# Fitting a nanobody to a phosphoribosylpyrophosphate synthetase

How can a binder cover a surface where greasy side chains sit among charged groups and backbone atoms? Burying hydrocarbon is generally favorable, but a polar group stripped of water needs a new partner. That is the problem at this site on phosphoribosylpyrophosphate synthetase from Chitinophagaceae.

Target, possibly a single domain: MKNYESLDNALSDLREKGYEDDFTTQTSCLYCSDLDMRLDPEDFHVDEIDRVDGNSNQGNGKMLYAISSSAGVKGTIVVDGDSAA

Starting nanobody: DVQLVESGGGLVQPGGSLRLSCAASGRTSSIHNMGWFRQAPGKEREFIGAIMWGLGITYYAVSEKGRFTISRDNSKNTLYLQMNSLRPEDTAVYYCAAGTDLNISKYPESYDYWGQGTLVTVSS

Predicted starting complex, target first:
Amino acid sequence: MKNYESLDNALSDLREKGYEDDFTTQTSCLYCSDLDMRLDPEDFHVDEIDRVDGNSNQGNGKMLYAISSSAGVKGTIVVDGDSAA
Amino acid sequence: DVQLVESGGGLVQPGGSLRLSCAASGRTSSIHNMGWFRQAPGKEREFIGAIMWGLGITYYAVSEKGRFTISRDNSKNTLYLQMNSLRPEDTAVYYCAAGTDLNISKYPESYDYWGQGTLVTVSS
């Protein structure tokens, strides 16, 4: 788990590794709106989770998930972590 | 370093419902997945389902689709299992498990921490 001070830097690093798409969560799957694609837990793999420390203006603490899929789509999802995580 | 404590087990009639809880304490920041298993006498530990803690995404064993629901309360570090339409074959000790792996697994050996278990008995 890497610890970044800037979300932009974290996303830039992951894009260089091929994580170019954006995901959101649904109850039992991930969704990529640009591709209209749903990924069940059997179809995706979390490759890394990174912590991003925000400043006080944005609230502290986000978690950045790098996700690959069996279909070859790679992307990220940013969630509000509890700051302690 | 991580403690898991199940509660909510007991005796219930067929067709009834029961909600199990699993409170996590200690150094829980390393936990990425939590799940439920059960073990009936003389049988192997069976995967019921799990949740990716940070994402909230749930995954269920095929055999348990539709009757059981996994949920969480982040503020209490607590995992829940809602069981409906209970049958005598659901009688087992139910275990909470937590893992440091980034991805959900149906295999017990992939989980690092286990609770003591809570007994559920389904009998008329």

All structures and binding outcomes here are computer predictions, not measurements. Numbering runs sequentially along each chain, without an antibody scheme. Every mutation is made in the binder, on the best design so far, called the baseline.

## T58L + L102M + N103M

What happens with leucine in CDR2 and two methionines in CDR3?

Prediction: The modelled interaction gets much weaker. The binder's Asn103 hydrogen-bonds to target His45 and the backbone of Val46, whereas Met103 only rests against His45. Met102 also gives up target Glu48, while Leu58 keeps its backbone bond. The lost hydrogen bonds are a plausible cause.

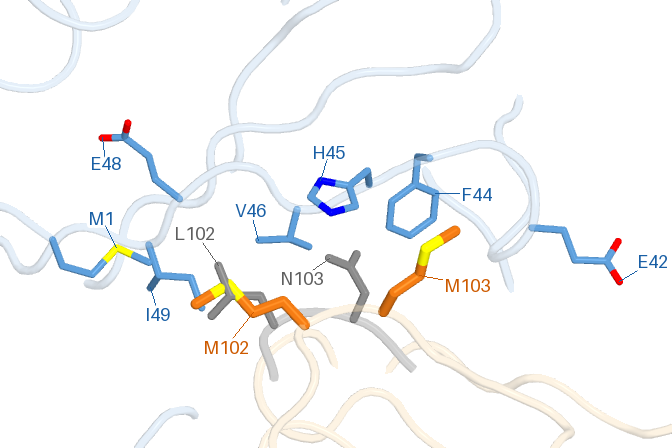
L102M and N103M near target His45, Val46 and Glu48, with old side chains gray, new ones orange and target residues blue. Dashes in these pictures mark polar contacts in a single prediction; the discussion ignores those that don't recur across predictions.

## G54F + N103L

What about phenylalanine at 54 with leucine at 103?

Prediction: This variant ranks far lower and has no reliable pose. Leucine resembles asparagine in size but lacks its hydrogen-bonding amide, though either mutation could be responsible.

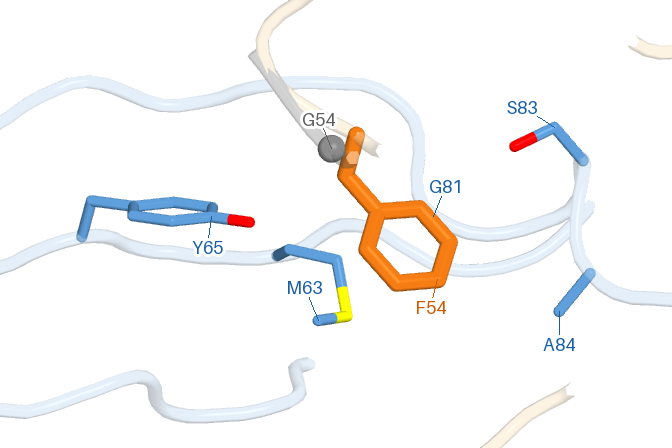
G54F beside target Met63 and Tyr65.

## L55F + L102I + N103L

How does leucine at 103 fare alongside two hydrophobic swaps?

Prediction: Computed binding goes down sharply. In the baseline, Leu55 lies against target Thr25, Tyr65 and Ile77, and Leu102 against target Val46, Glu48 and Ile49. The variant's placement is too uncertain to show what replaces these contacts.

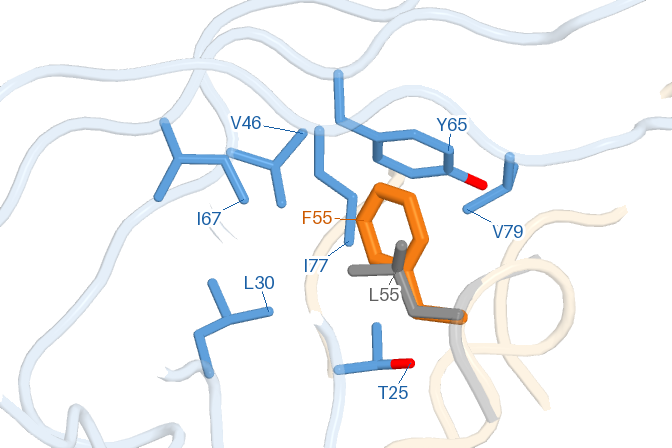
L55F, overlaid on the baseline pose, near target Thr25, Tyr65 and Ile77.

## G56R + N103R

Does this acidic target welcome two arginines?

Prediction: The pair comes out behind. Arg56, like the glycine before it, only grazes target Thr27, and Arg103 finds no lasting partner. The binder's Thr58 gains a hydrogen bond, but its Leu102 leaves target Glu48. Opposite charge alone seems a poor substitute for a well-placed amide.

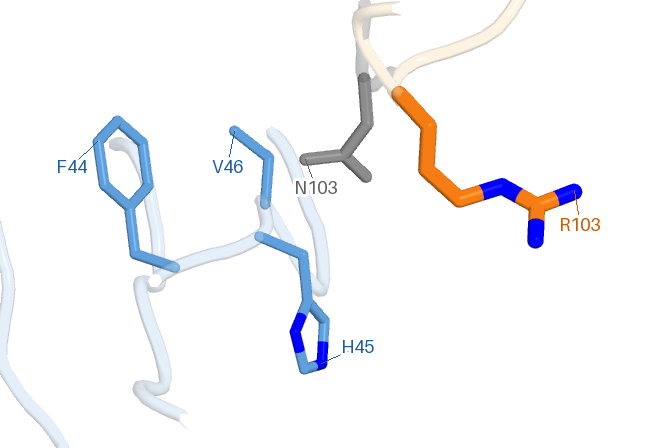
N103R near target Phe44, His45 and Val46.

## N103P

What if only position 103 changes, to proline?

Prediction: Predicted binding is greatly reduced, and no dependable pose emerges. This isolates the position's importance, although proline both removes the amide and constrains the backbone, so loop shape may also matter.

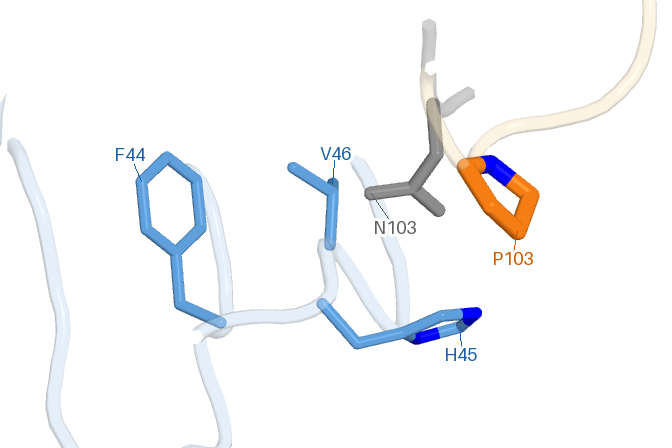
N103P beside target His45 and Val46.

## S29F + L102F

What do phenylalanines in CDR1 and CDR3 do?

Prediction: Computed binding is essentially unchanged. Phe102 keeps leucine's partners and adds target Asp47, while Phe29, like serine, merely brushes the target's C-terminal end. Extra contact need not bring a predicted gain.

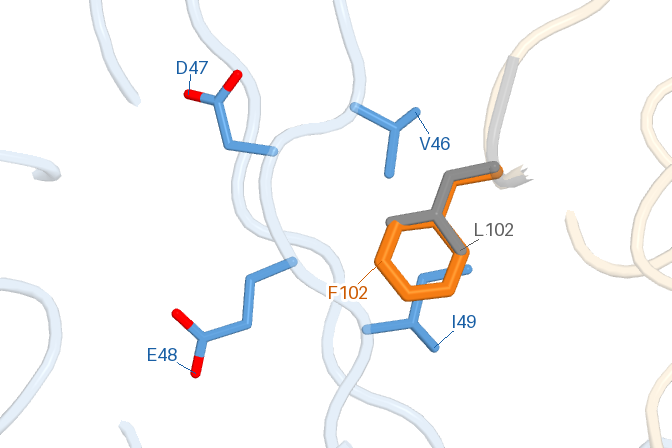
L102F along target Val46, Asp47, Glu48 and Ile49.

## G54I + I57V + D101G

Suppose position 54 grows while 57 and 101 shrink?

Prediction: The variant ranks about level, so the starting design remains the baseline. Ile54 settles against target Tyr65 and Ala84, where glycine offers little, but Val57 no longer reaches target Leu30. Position 101 makes no stable contact either way. A gain and a loss may cancel.

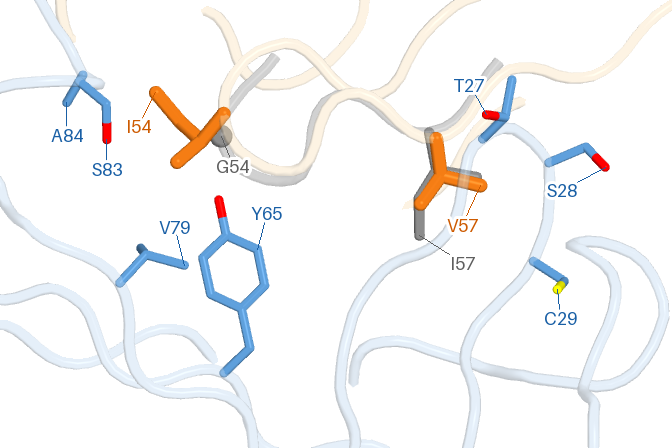
I57V and G54I with target Ser28, Cys29, Tyr65 and Ala84.

## H32V + G54Y + L102Y

How does the site respond to a valine and two tyrosines?

Prediction: The modelled interaction gets stronger, and this becomes the baseline. Tyr54 lies against target Met63, Tyr65, Gly81 and Asp82, hydrogen-bonding to Arg51 and Asp82. Tyr102 covers target Val46 through Ile49 and bonds to the backbone of Met1. Val32 takes over histidine's contact with target Ile49.

Elsewhere, the binder's Ser29 backbone bonds to target Arg51 and its Leu55 reaches target Val79, while its Thr58 loses the backbone bond to target Thr27. A ring tipped with a hydroxyl plausibly suits this mixed surface, but the three mutations share the credit.

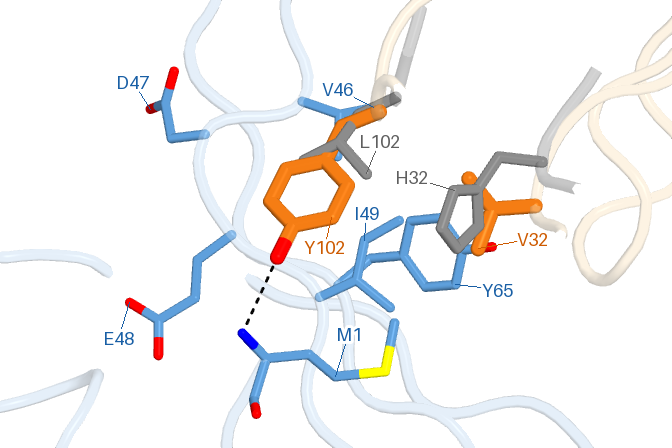
L102Y and H32V near target Met1, Val46 and Ile49.

## S29Q

Does a longer polar side chain at 29 matter?

Prediction: Predicted binding stays about the same, and serine is kept. Both residues bond to target Arg51 through their backbone, which probably explains the indifference.

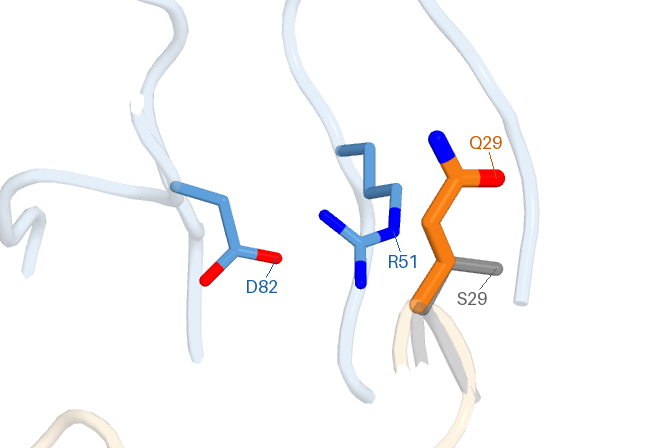
S29Q near target Arg51 and Asp82.

## Y54I + D101N + Y102F

What if both tyrosines are replaced and Asp101 becomes asparagine?

Prediction: This variant falls far behind, with no trustworthy pose. Neither Ile54 nor Phe102 has a side chain that can hydrogen-bond, which may matter. Yet each appears in an earlier neutral variant, so context probably counts too.

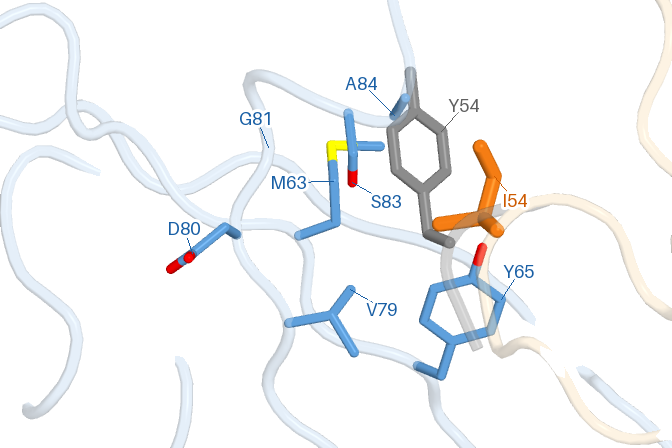
Y54I near target Met63, Tyr65 and Gly81.

## Y54I

And what does isoleucine at 54 do alone?

Prediction: Computed binding goes down. Of tyrosine's target partners, Ile54 retains only Tyr65, and the binder's Ser29 loses its bond to target Arg51. Hydrogen bonds return at binder Thr58 and Tyr59 without making up the difference. Tyr54 therefore contributes in its own right.

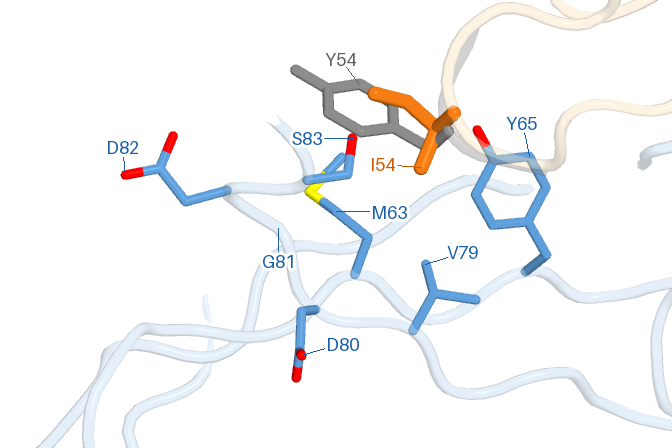
Y54I with target Met63, Tyr65 and Asp82.

## M52H + T58A

What follows from histidine at 52 and alanine at 58?

Prediction: The pair ranks higher and is carried forward. His52 leans on target Phe44 as methionine does, and Ala58, like threonine, hardly meets target Pro41. The binder's Leu55 and Ile57 gain contact with Phe44, although its Tyr54 loses the bond to target Arg51 and its Tyr102 leaves target Asp47. Closer packing around Phe44 may explain the gain, which cannot be assigned to either mutation.

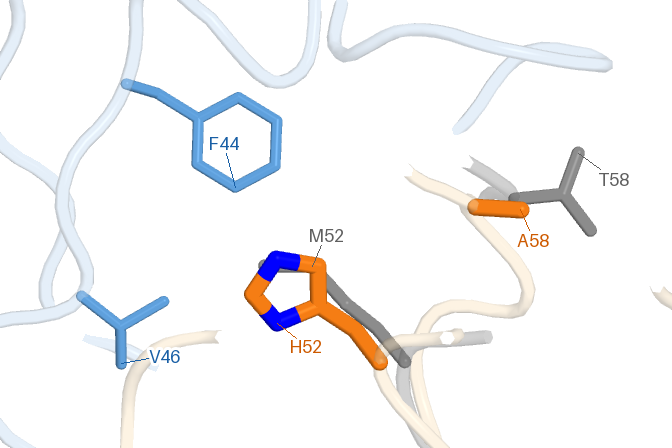
M52H and T58A with target Phe44 and Val46.

## I57L

Does moving a methyl branch at 57 make a difference?

Prediction: Predicted binding is improved, and Leu57 joins the baseline. It keeps target Ser28, Cys29, Leu30 and Phe44 but drops Pro41, while the binder's Leu55 leaves target Thr25. These contacts do not explain the gain, though leucine's shape may fit more comfortably.

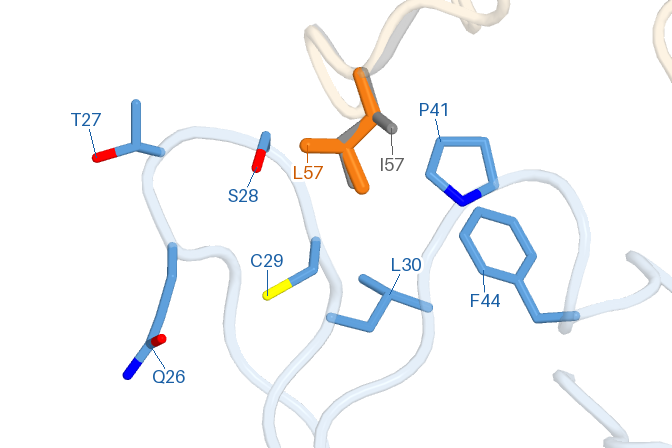
I57L among target Ser28, Cys29, Leu30, Pro41 and Phe44.

## S30T + Y54L + Y102K

What about leucine and lysine for the tyrosines, with threonine at 30?

Prediction: The modelled interaction weakens greatly. Leu54 touches target Met63, Tyr65 and Val79 but cannot bond to Asp82. Lys102 follows the same target strand as tyrosine, without the bond to Met1. In CDR1, Ser29, Thr30 and Val32 also lose contact, so the damage may be shared.

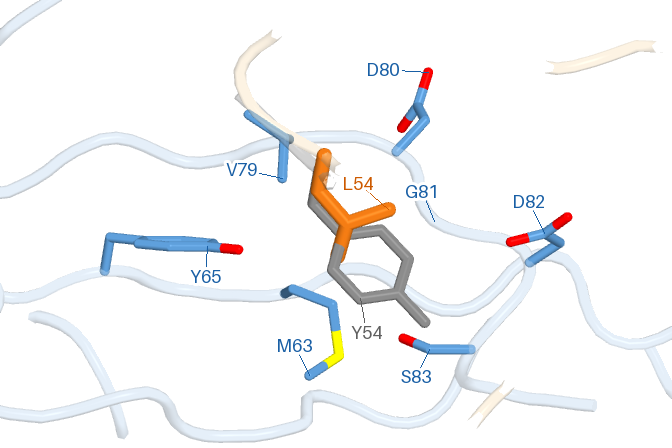
Y54L near target Met63, Tyr65, Val79 and Asp82.

## S29Y + V32T + L55D

How does aspartate at 55 fare with two CDR1 mutations?

Prediction: The variant ranks far lower and cannot be placed with confidence. The baseline's Leu55 nestles among target Phe44, Tyr65, Ile77 and Val79, where burying a carboxylate would probably be costly. The other mutations could also disturb contacts with target Arg51 and Ile49.

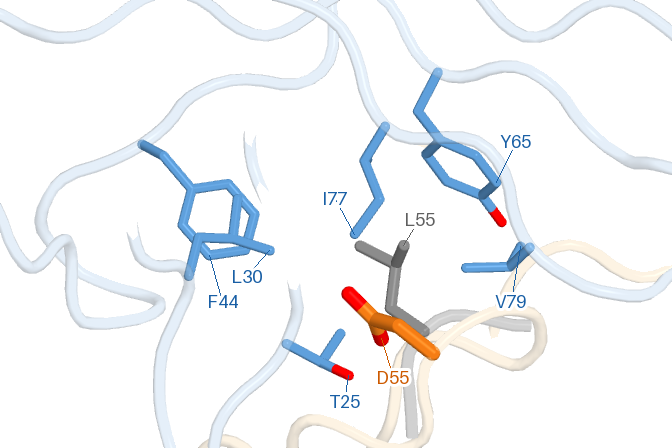
L55D, overlaid on the baseline pose, among target Phe44, Tyr65, Ile77 and Val79.

## L57V

What does shortening position 57 to valine do?

Prediction: Predicted binding is reduced, so leucine stays. Val57 picks up target Pro41 but loses Leu30, as in the earlier valine variant. That combination is neutral against isoleucine, so branching may matter as well as reach.

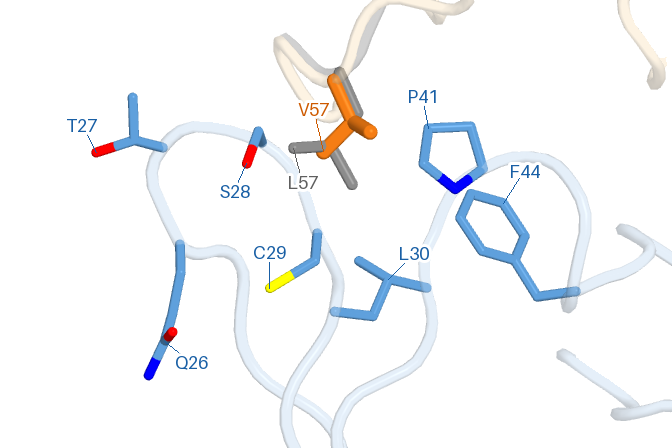
L57V near target Cys29, Leu30, Pro41 and Phe44.

## What does this target want?

The best design carries H32V + M52H + G54Y + I57L + T58A + L102Y and comes out far ahead of the start in the prediction, with a confidently modelled interface.

Final nanobody: DVQLVESGGGLVQPGGSLRLSCAASGRTSSIVNMGWFRQAPGKEREFIGAIHWYLGLAYYAVSEKGRFTISRDNSKNTLYLQMNSLRPEDTAVYYCAAGTDYNISKYPESYDYWGQGTLVTVSS

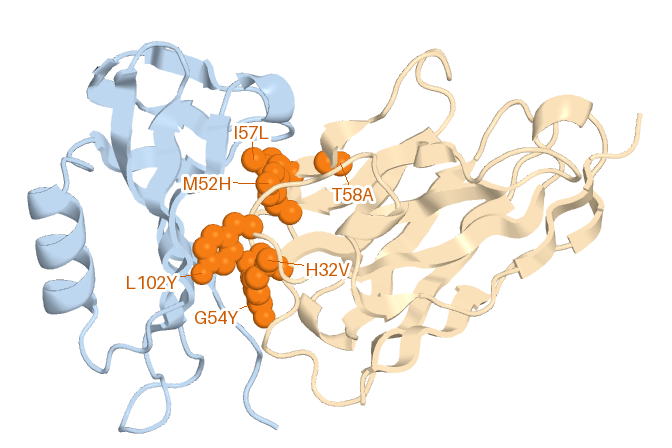
The final complex, with the target pale blue, the binder pale orange and mutated side chains as orange spheres.

The predictions favor a hydrophobic center with well-placed hydrogen bonds around it. Binder Leu55 and Leu57 join His52 around target Phe44, while binder Val32 covers target Ile49 and binder Tyr59 meets target Pro41 and Glu42. Tyrosine is favored at 54, where it packs and bonds to target Asp82. It also suits 102, although no variant tests that position alone. Position 103 favors asparagine, which bonds to target His45 and the Val46 backbone, and every variant replacing it ranks lower.

The predictions argue against trading Tyr54 for an aliphatic residue, shortening Leu57 and, less certainly, putting a negative charge at 55.